# Side-chain swaps in a nanobody against a Bacillota 4Fe-4S domain protein

The target is a 4Fe-4S Mo/W bis-MGD-type domain-containing protein from Bacillota, or possibly one domain of it.

Target sequence: MMEKELICVNCPVGCRLTAVIEDGRVISVEGNRCPRGKAYAETECIRPMRILTTTVRITGGIHRVLPVITTAEIPLDRMADAMKLIRTVTVKAPVAAGEVIIRNLLDTGVDLAASRSMDAV

Starting nanobody (VHH) sequence: QVQLQESGGGLVQPGGSLRLSCAASGFTISEYPMSWVRQAPGEGREWVSTIADGDGDPYYADSVKGRFTIARDNVKNTLYLLMDSLKSDDTAVYYCARIGVRYDARQYWGQGTQVTVSS

This is the structural model for those sequences.
Amino acid sequence: MMEKELICVNCPVGCRLTAVIEDGRVISVEGNRCPRGKAYAETECIRPMRILTTTVRITGGIHRVLPVITTAEIPLDRMADAMKLIRTVTVKAPVAAGEVIIRNLLDTGVDLAASRSMDAV
Amino acid sequence: QVQLQESGGGLVQPGGSLRLSCAASGFTISEYPMSWVRQAPGEGREWVSTIADGDGDPYYADSVKGRFTIARDNVKNTLYLLMDSLKSDDTAVYYCARIGVRYDARQYWGQGTQVTVSS
């Protein structure tokens, strides 16, 4: 049994939360004033989620790398593997901003998309 | 039509070795990043390794780095996974996958080959 303290970031109240964790599950949350605080604690304590921003290799453009971003949050514990996978991919200019580069990244249901365009040269 | 067929799985003792093969047809294996993914009973799929297109670099999940080697034979159009120092938690069905990129974003999977590590 483990306790974690955290501050809810879902509203300006900033509730101080105490989550009790057992066997890799949040079994209770105290200090929340709304359901969002409880849900936040349950996710953040067990499997934090983050947006991934990075670059992918590109040829035929003005630069050798293209900025990319995930279309939603992915588990923080998948970030290192996601970075490794993205390094295996090279794309060819032109690329339009918003264009999907990798669909369903690491079977997360989340895509990786270009965050900037790059014209062919 | 794209097809991927895995083979080489089996029963092996802890500390043992296996070589998995994935025969590809319908495309040139060197033109796409190729991956191994595994799934233990009752669990989600876990990425194992990817080799980049061309003469590309290999990448590994931390759980297998230093023990597994991904390789590609472009003449035979075949992907390999050399597994050494096998542990019981490596027990899974292993799938070969072609990674989808941009317009050709579809991923393709084989039928899988079972690896069982037990004493």

The target's site combines a helical face (including K84, L85, R87 and T88) with strands and loops between V89 and D107, plus R57 nearby. Numbering runs sequentially along each chain and follows no antibody scheme.

All structures and binding effects here come from computation, not experiment. Each mutant is compared with the reference, the best design so far. Initially that is the starting nanobody, which cannot be placed reliably on the target.

## G to Y at position 100

This swap puts a large aromatic ring on CDR3, replacing a glycine whose contacts are unknown. Does it enhance binding to the target?

No, predicted binding is about the same. The mutant also lacks a dependable pose, so no contact explains the result.

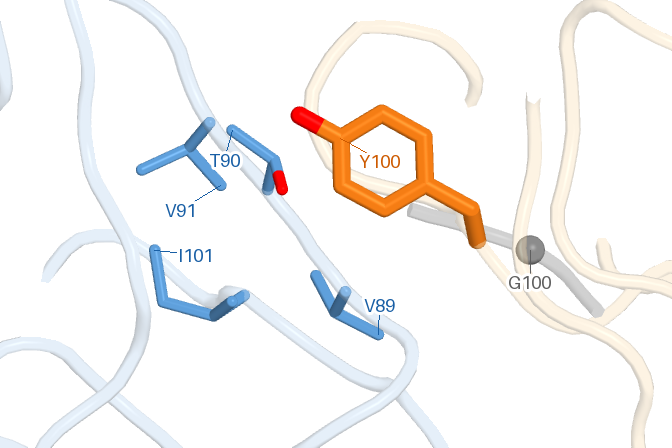
G to Y at position 100, with the old residue gray, the new one orange, and target V89, T90, V91 and I101 blue. Dashes in these pictures mark polar contacts in a single prediction; the description keeps to bonds found in a majority of the models.

## Y to S at position 59 and G to T at position 100

CDR2 loses a ring while CDR3 gains a branched side chain, both at positions with no established partners. What does the pair do to the strength of the complex?

It is predicted to weaken it. The pose stays uncertain, and the effects of the two swaps cannot be separated.

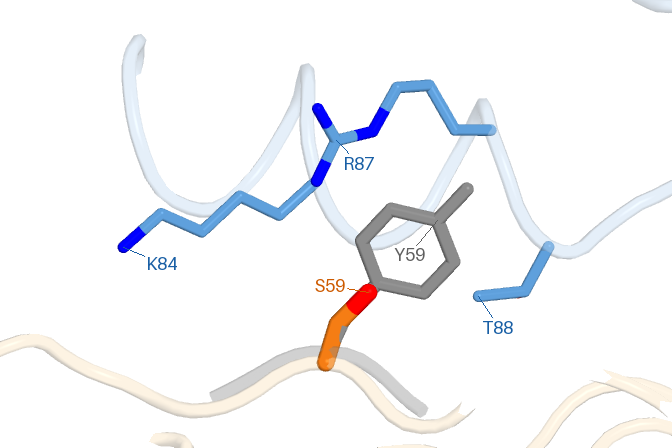
Y to S at position 59, with target K84, R87 and T88.

## T to N at position 50

In CDR2, a longer amide replaces a threonine whose contacts are unresolved. How does this alter recognition of the target?

Modelled recognition worsens. Asparagine may need more room than is available, though without a trustworthy pose that is a guess.

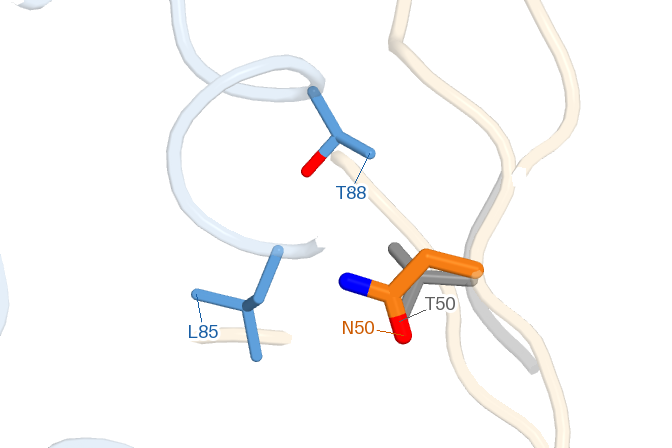
T to N at position 50, with target L85 and T88.

## Y to W at position 59

The binder's Y59, still without assigned partners, trades its phenol for a larger indole. Does this improve complementarity at the interface?

No, computed binding worsens. No reliable contacts emerge, but aromatic character alone does not seem to satisfy this position.

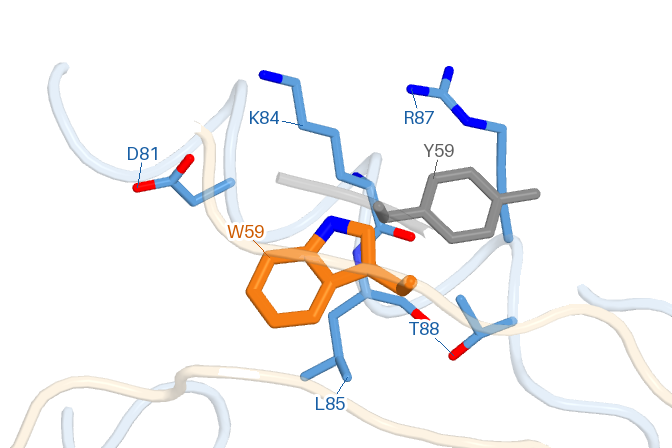
Y to W at position 59, with target D81, K84, L85, R87 and T88.

## A to Y at position 52

A bulky ring replaces the methyl group of A52 in CDR2, whose neighbours on the target are undetermined. Does this mutant bind better?

No, it is expected to bind less well. Crowding is plausible, although the placement is too doubtful to show it.

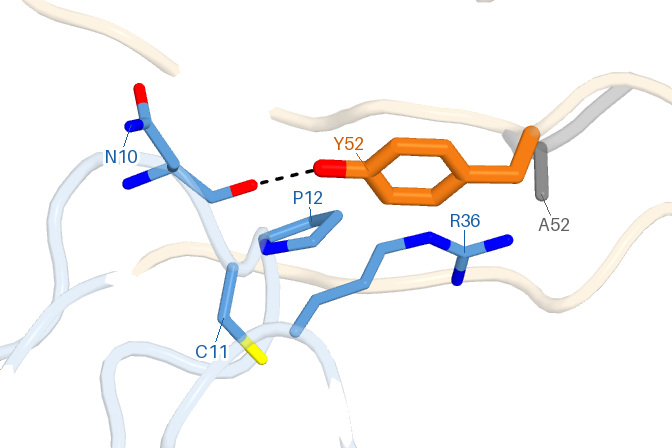
A to Y at position 52, with the old binder laid onto the new pose and target N10, C11, P12 and R36 drawn.

## P to A at position 33

CDR1 exchanges a rigid proline, with no known contacts, for a more flexible alanine. What happens to the strength of the complex?

Nothing notable, by prediction. The new alanine does rest against target T88, but that contact brings no clear advantage, and proline stays.

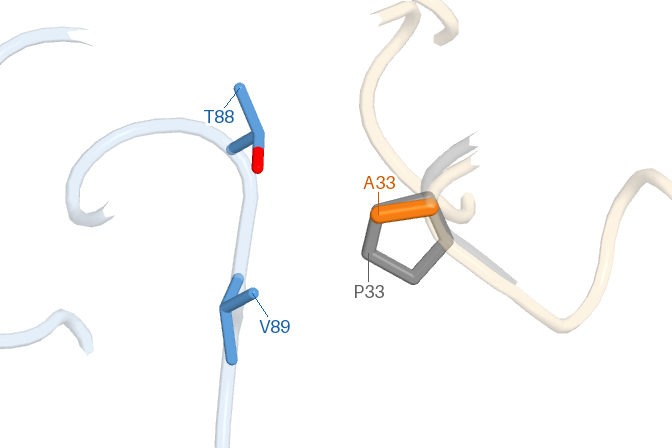
P to A at position 33, with target T88 and V89.

## A to L at position 52

The binder's A52, still unplaced on the target, becomes a larger aliphatic residue. How does recognition respond?

It worsens in the model, and no settled pose appears. Since leucine and tyrosine both fare poorly, size may be the shared problem.

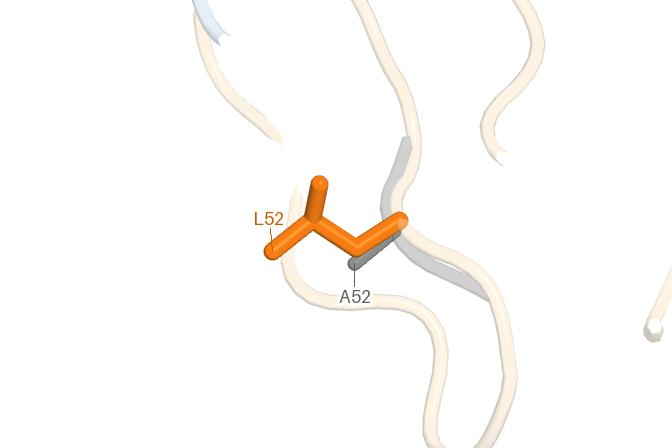
A to L at position 52, with the old binder laid onto the new pose and no target residue near enough to draw.

## D to S at position 53 and Q to E at position 107

The reference is still the starting design, so neither old residue has defined contacts. CDR2 loses a negative charge and CDR3 gains one. Does this improve complementarity?

Yes, predicted binding improves, and both swaps enter the reference. The nanobody now adopts a credible pose, with its S53 grazing target T88 and its E107 lightly meeting target R103 and N104. Serine may be easier to bury than aspartate, and glutamate may be drawn to the arginine, but neither swap can be credited alone.

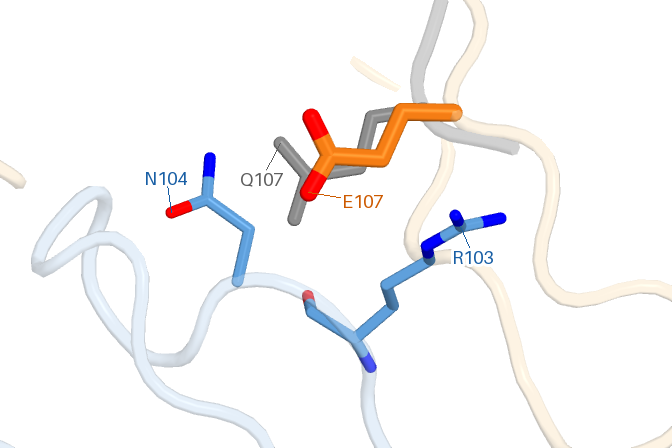
Q to E at position 107, with target R103 and N104.

## A to W at position 105

A105 in CDR3 lies against target R103. Does tryptophan in its place enhance binding?

No, computed binding is essentially unaltered, so alanine stays. Tryptophan contacts target V100 and R103 and hydrogen bonds to the V100 backbone. Elsewhere, binder G100 gains a backbone hydrogen bond with target R103, and binder R102 meets target V95 and E99. Why these additions yield no benefit is unclear.

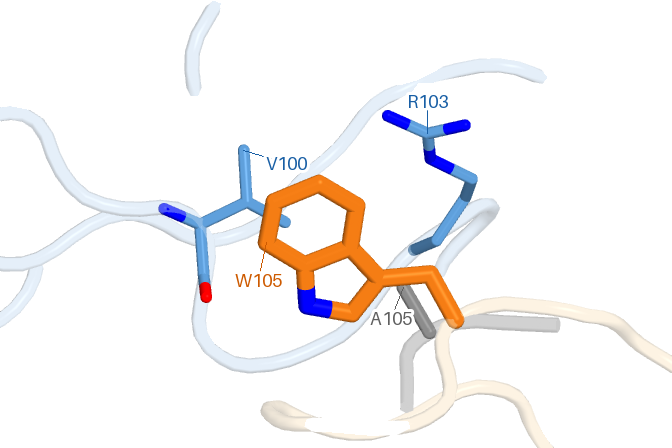
A to W at position 105, with target V100 and R103.

## D to S at position 57

The binder's D57, in CDR2, only brushes the target's R57. What does a neutral serine do to the strength of the complex?

Nothing notable is predicted. Serine makes no lasting contact, suggesting that the loose pairing of charges contributes little. The reference keeps aspartate.

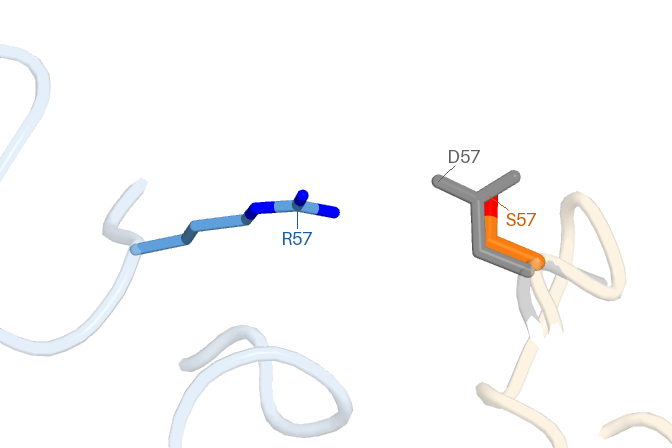
D to S at binder position 57, with the target's R57.

## E to L at position 107

The binder's E107 sits at the fringe of target R103 and N104. How does a nonpolar leucine there alter recognition?

Predicted recognition worsens sharply, and the pose becomes unreliable. Leucine can neither hydrogen bond through its side chain nor complement a positive charge, which probably makes it a poor match for this polar patch.

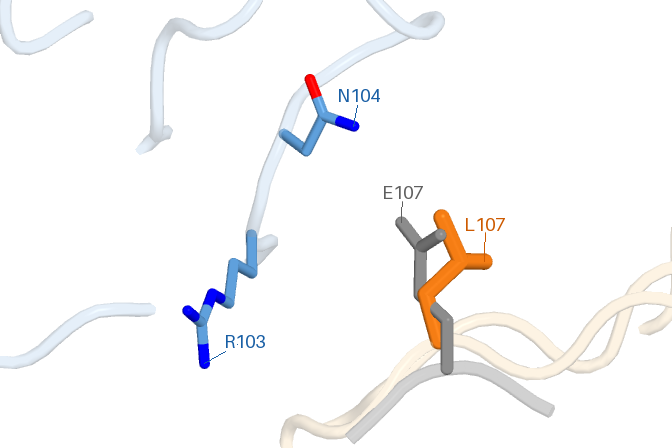
E to L at position 107, with target R103 and N104.

## T to S at position 50

The binder's T50 presses against target T88. Serine keeps the hydroxyl and drops the methyl group. Does this improve complementarity?

Yes, modelled binding improves greatly, and this mutant becomes the reference. Serine only skims target L85 and T88. Together with the asparagine result, this suggests a tight space where a smaller residue lets the target helix settle more comfortably.

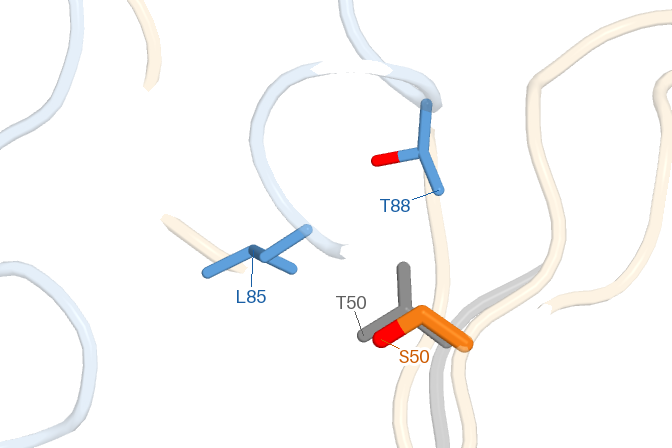
T to S at position 50, with target L85 and T88.

## S to W at position 53

S53 in CDR2 makes glancing contact with target T88. Does a tryptophan mutant bind better?

No, predicted binding falls steeply. The indole reaches target T90, but its bulk may disturb the seating of CDR2 by more than that contact repays.

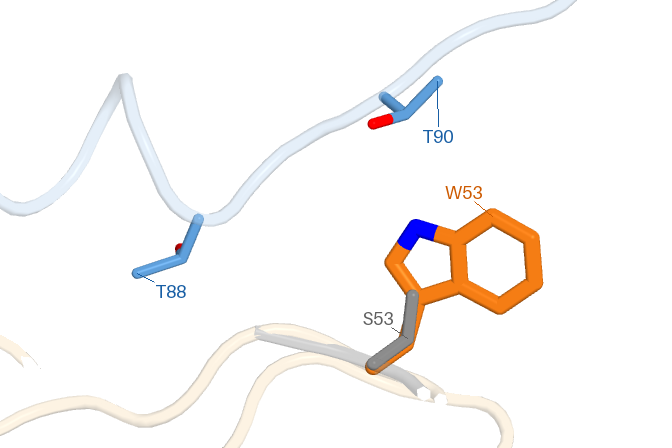
S to W at position 53, with target T88 and T90.

## A to T at position 52

In the current reference, binder A52 nestles against target T88. What does a branched threonine do to the strength of the complex?

It greatly weakens the modelled complex. Threonine still meets target T88, but binder P33 loses contact with target V89 while framework R45 gains contact with target D107. The branch may nudge the nanobody out of its preferred position.

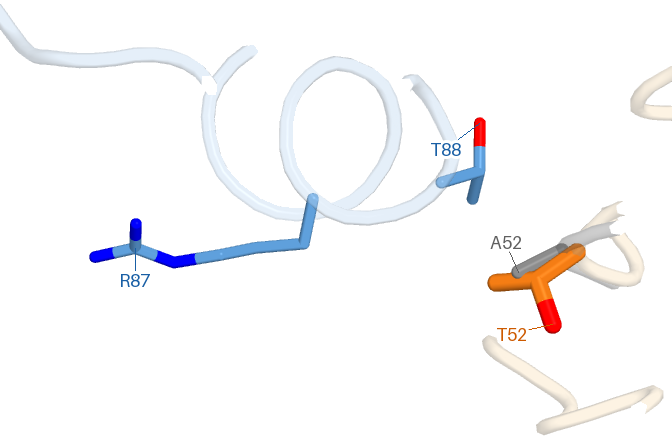
A to T at position 52, with target R87 and T88.

## Y to L at position 59

The binder's Y59 lies across K84, R87 and T88 of the target helix. How does leucine alter recognition?

Computed recognition becomes far worse, and the nanobody can no longer be placed with confidence. Since tryptophan also falls short, tyrosine's particular combination of ring size and hydroxyl probably matters.

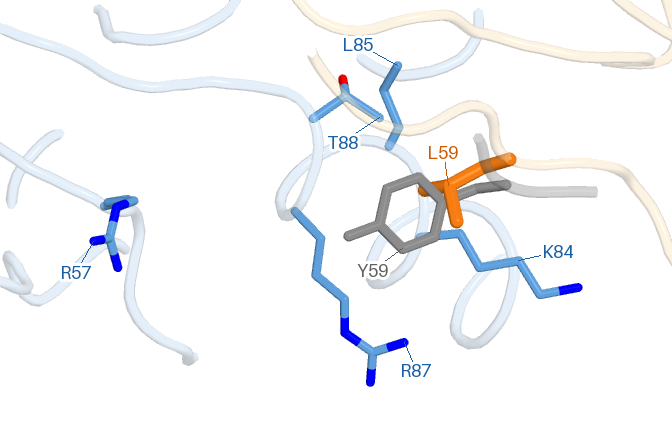
Y to L at position 59, with target R57, K84, L85, R87 and T88.

## A to S at position 52

This swap adds a hydroxyl to the binder methyl group that touches target T88. Does it improve the fit?

No, predicted binding is about unchanged, and alanine is retained. Serine keeps that contact, though binder A105 parts from target R103. The position appears to accept very small residues, whereas threonine, leucine and tyrosine seem too bulky.

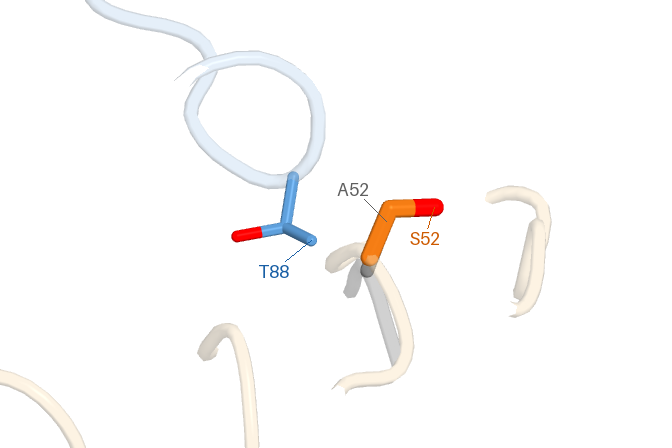
A to S at position 52, with target T88.

## I to R at position 51

I51 in CDR2 has only marginal contact with target T88. Does a long, charged arginine enhance binding?

No, it is expected to reduce binding. Arginine is just as peripheral to T88, and binder P33 loses target V89. Isoleucine here usually faces the nanobody's core, so the effect may come indirectly from loosening the loop's support.

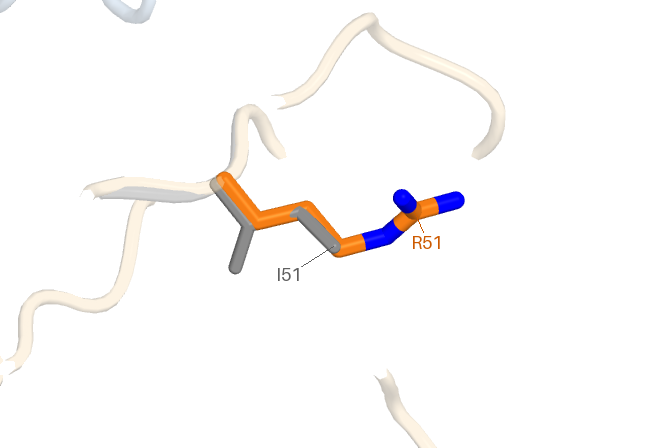
I to R at position 51, with no target residue near enough to draw.

## G to A at position 100

G100 in CDR3 forms a backbone-to-backbone hydrogen bond with target R103. What does adding a methyl group do to the strength of the complex?

It is predicted to strengthen it, and the swap is kept. Alanine preserves the hydrogen bond and also leans on target R103, while binder A105 loses its contact there. The methyl may fill a small gap and stiffen the loop. Tyrosine brings no such gain, but it is much larger and is tested in a design without a settled pose.

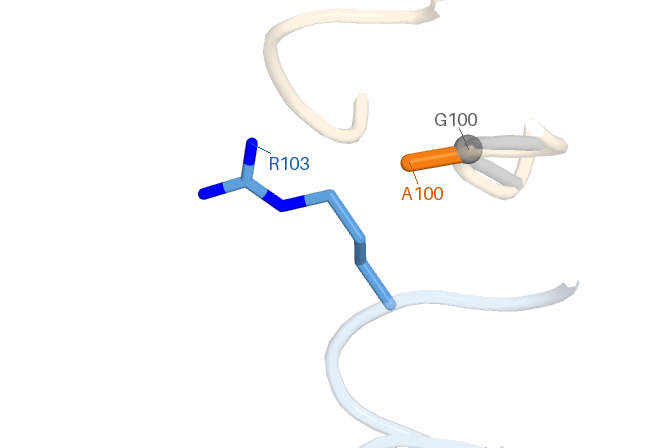
G to A at position 100, with target R103.

## What this target wants from a binder

The best design carries T to S at position 50, D to S at position 53, G to A at position 100 and Q to E at position 107. It is predicted to bind far better than the start, with a confidently modelled interface.

Final sequence: QVQLQESGGGLVQPGGSLRLSCAASGFTISEYPMSWVRQAPGEGREWVSSIASGDGDPYYADSVKGRFTIARDNVKNTLYLLMDSLKSDDTAVYYCARIAVRYDAREYWGQGTQVTVSS

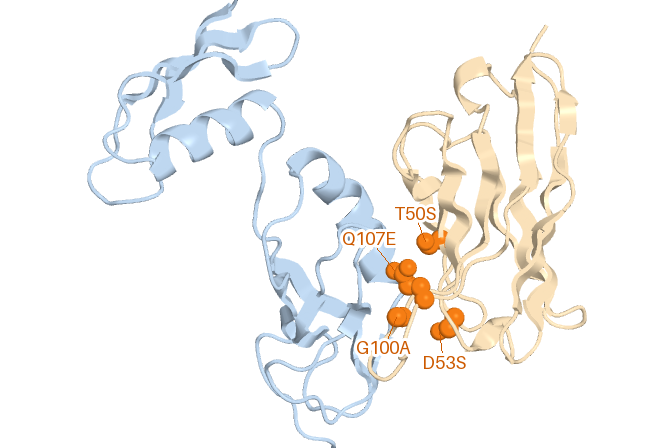
The final complex, with the target pale blue, the binder pale orange and the side chains that differ from the start as orange spheres.

Against the target helix, the predictions favor tyrosine at binder position 59, which covers target K84, R87 and T88 and hydrogen bonds to target R57. Nearby they favor small binder residues: serine at 50 and 53, and alanine or serine at 52. Binder P33 rests on target T88 and V89, and binder I99 on target L85.

Along the target strand, binder A100 and R102 pair their backbones with target R103 and I101, respectively. Binder R102 also forms a salt bridge with target E99 and hydrogen bonds to the backbone of target K92 and P94, while binder V101 contacts target V89. The predictions favor alanine over glycine at binder position 100, and glutamate at 107, which hydrogen bonds to target N104 despite the like charge of target D107 nearby.

The framework contributes contacts that no swap tests. Its W47 lies against target D81, K84 and L106, and its R45 and D62 form salt bridges with target D107 and K84, respectively.

Extra contacts alone, as with tryptophan at binder position 105, do not guarantee a gain. The predictions favor keeping the binder's Y59 and avoiding arginine at 51, leucine at 107, and added bulk at 50, 52 or 53, where CDR2 approaches target T88.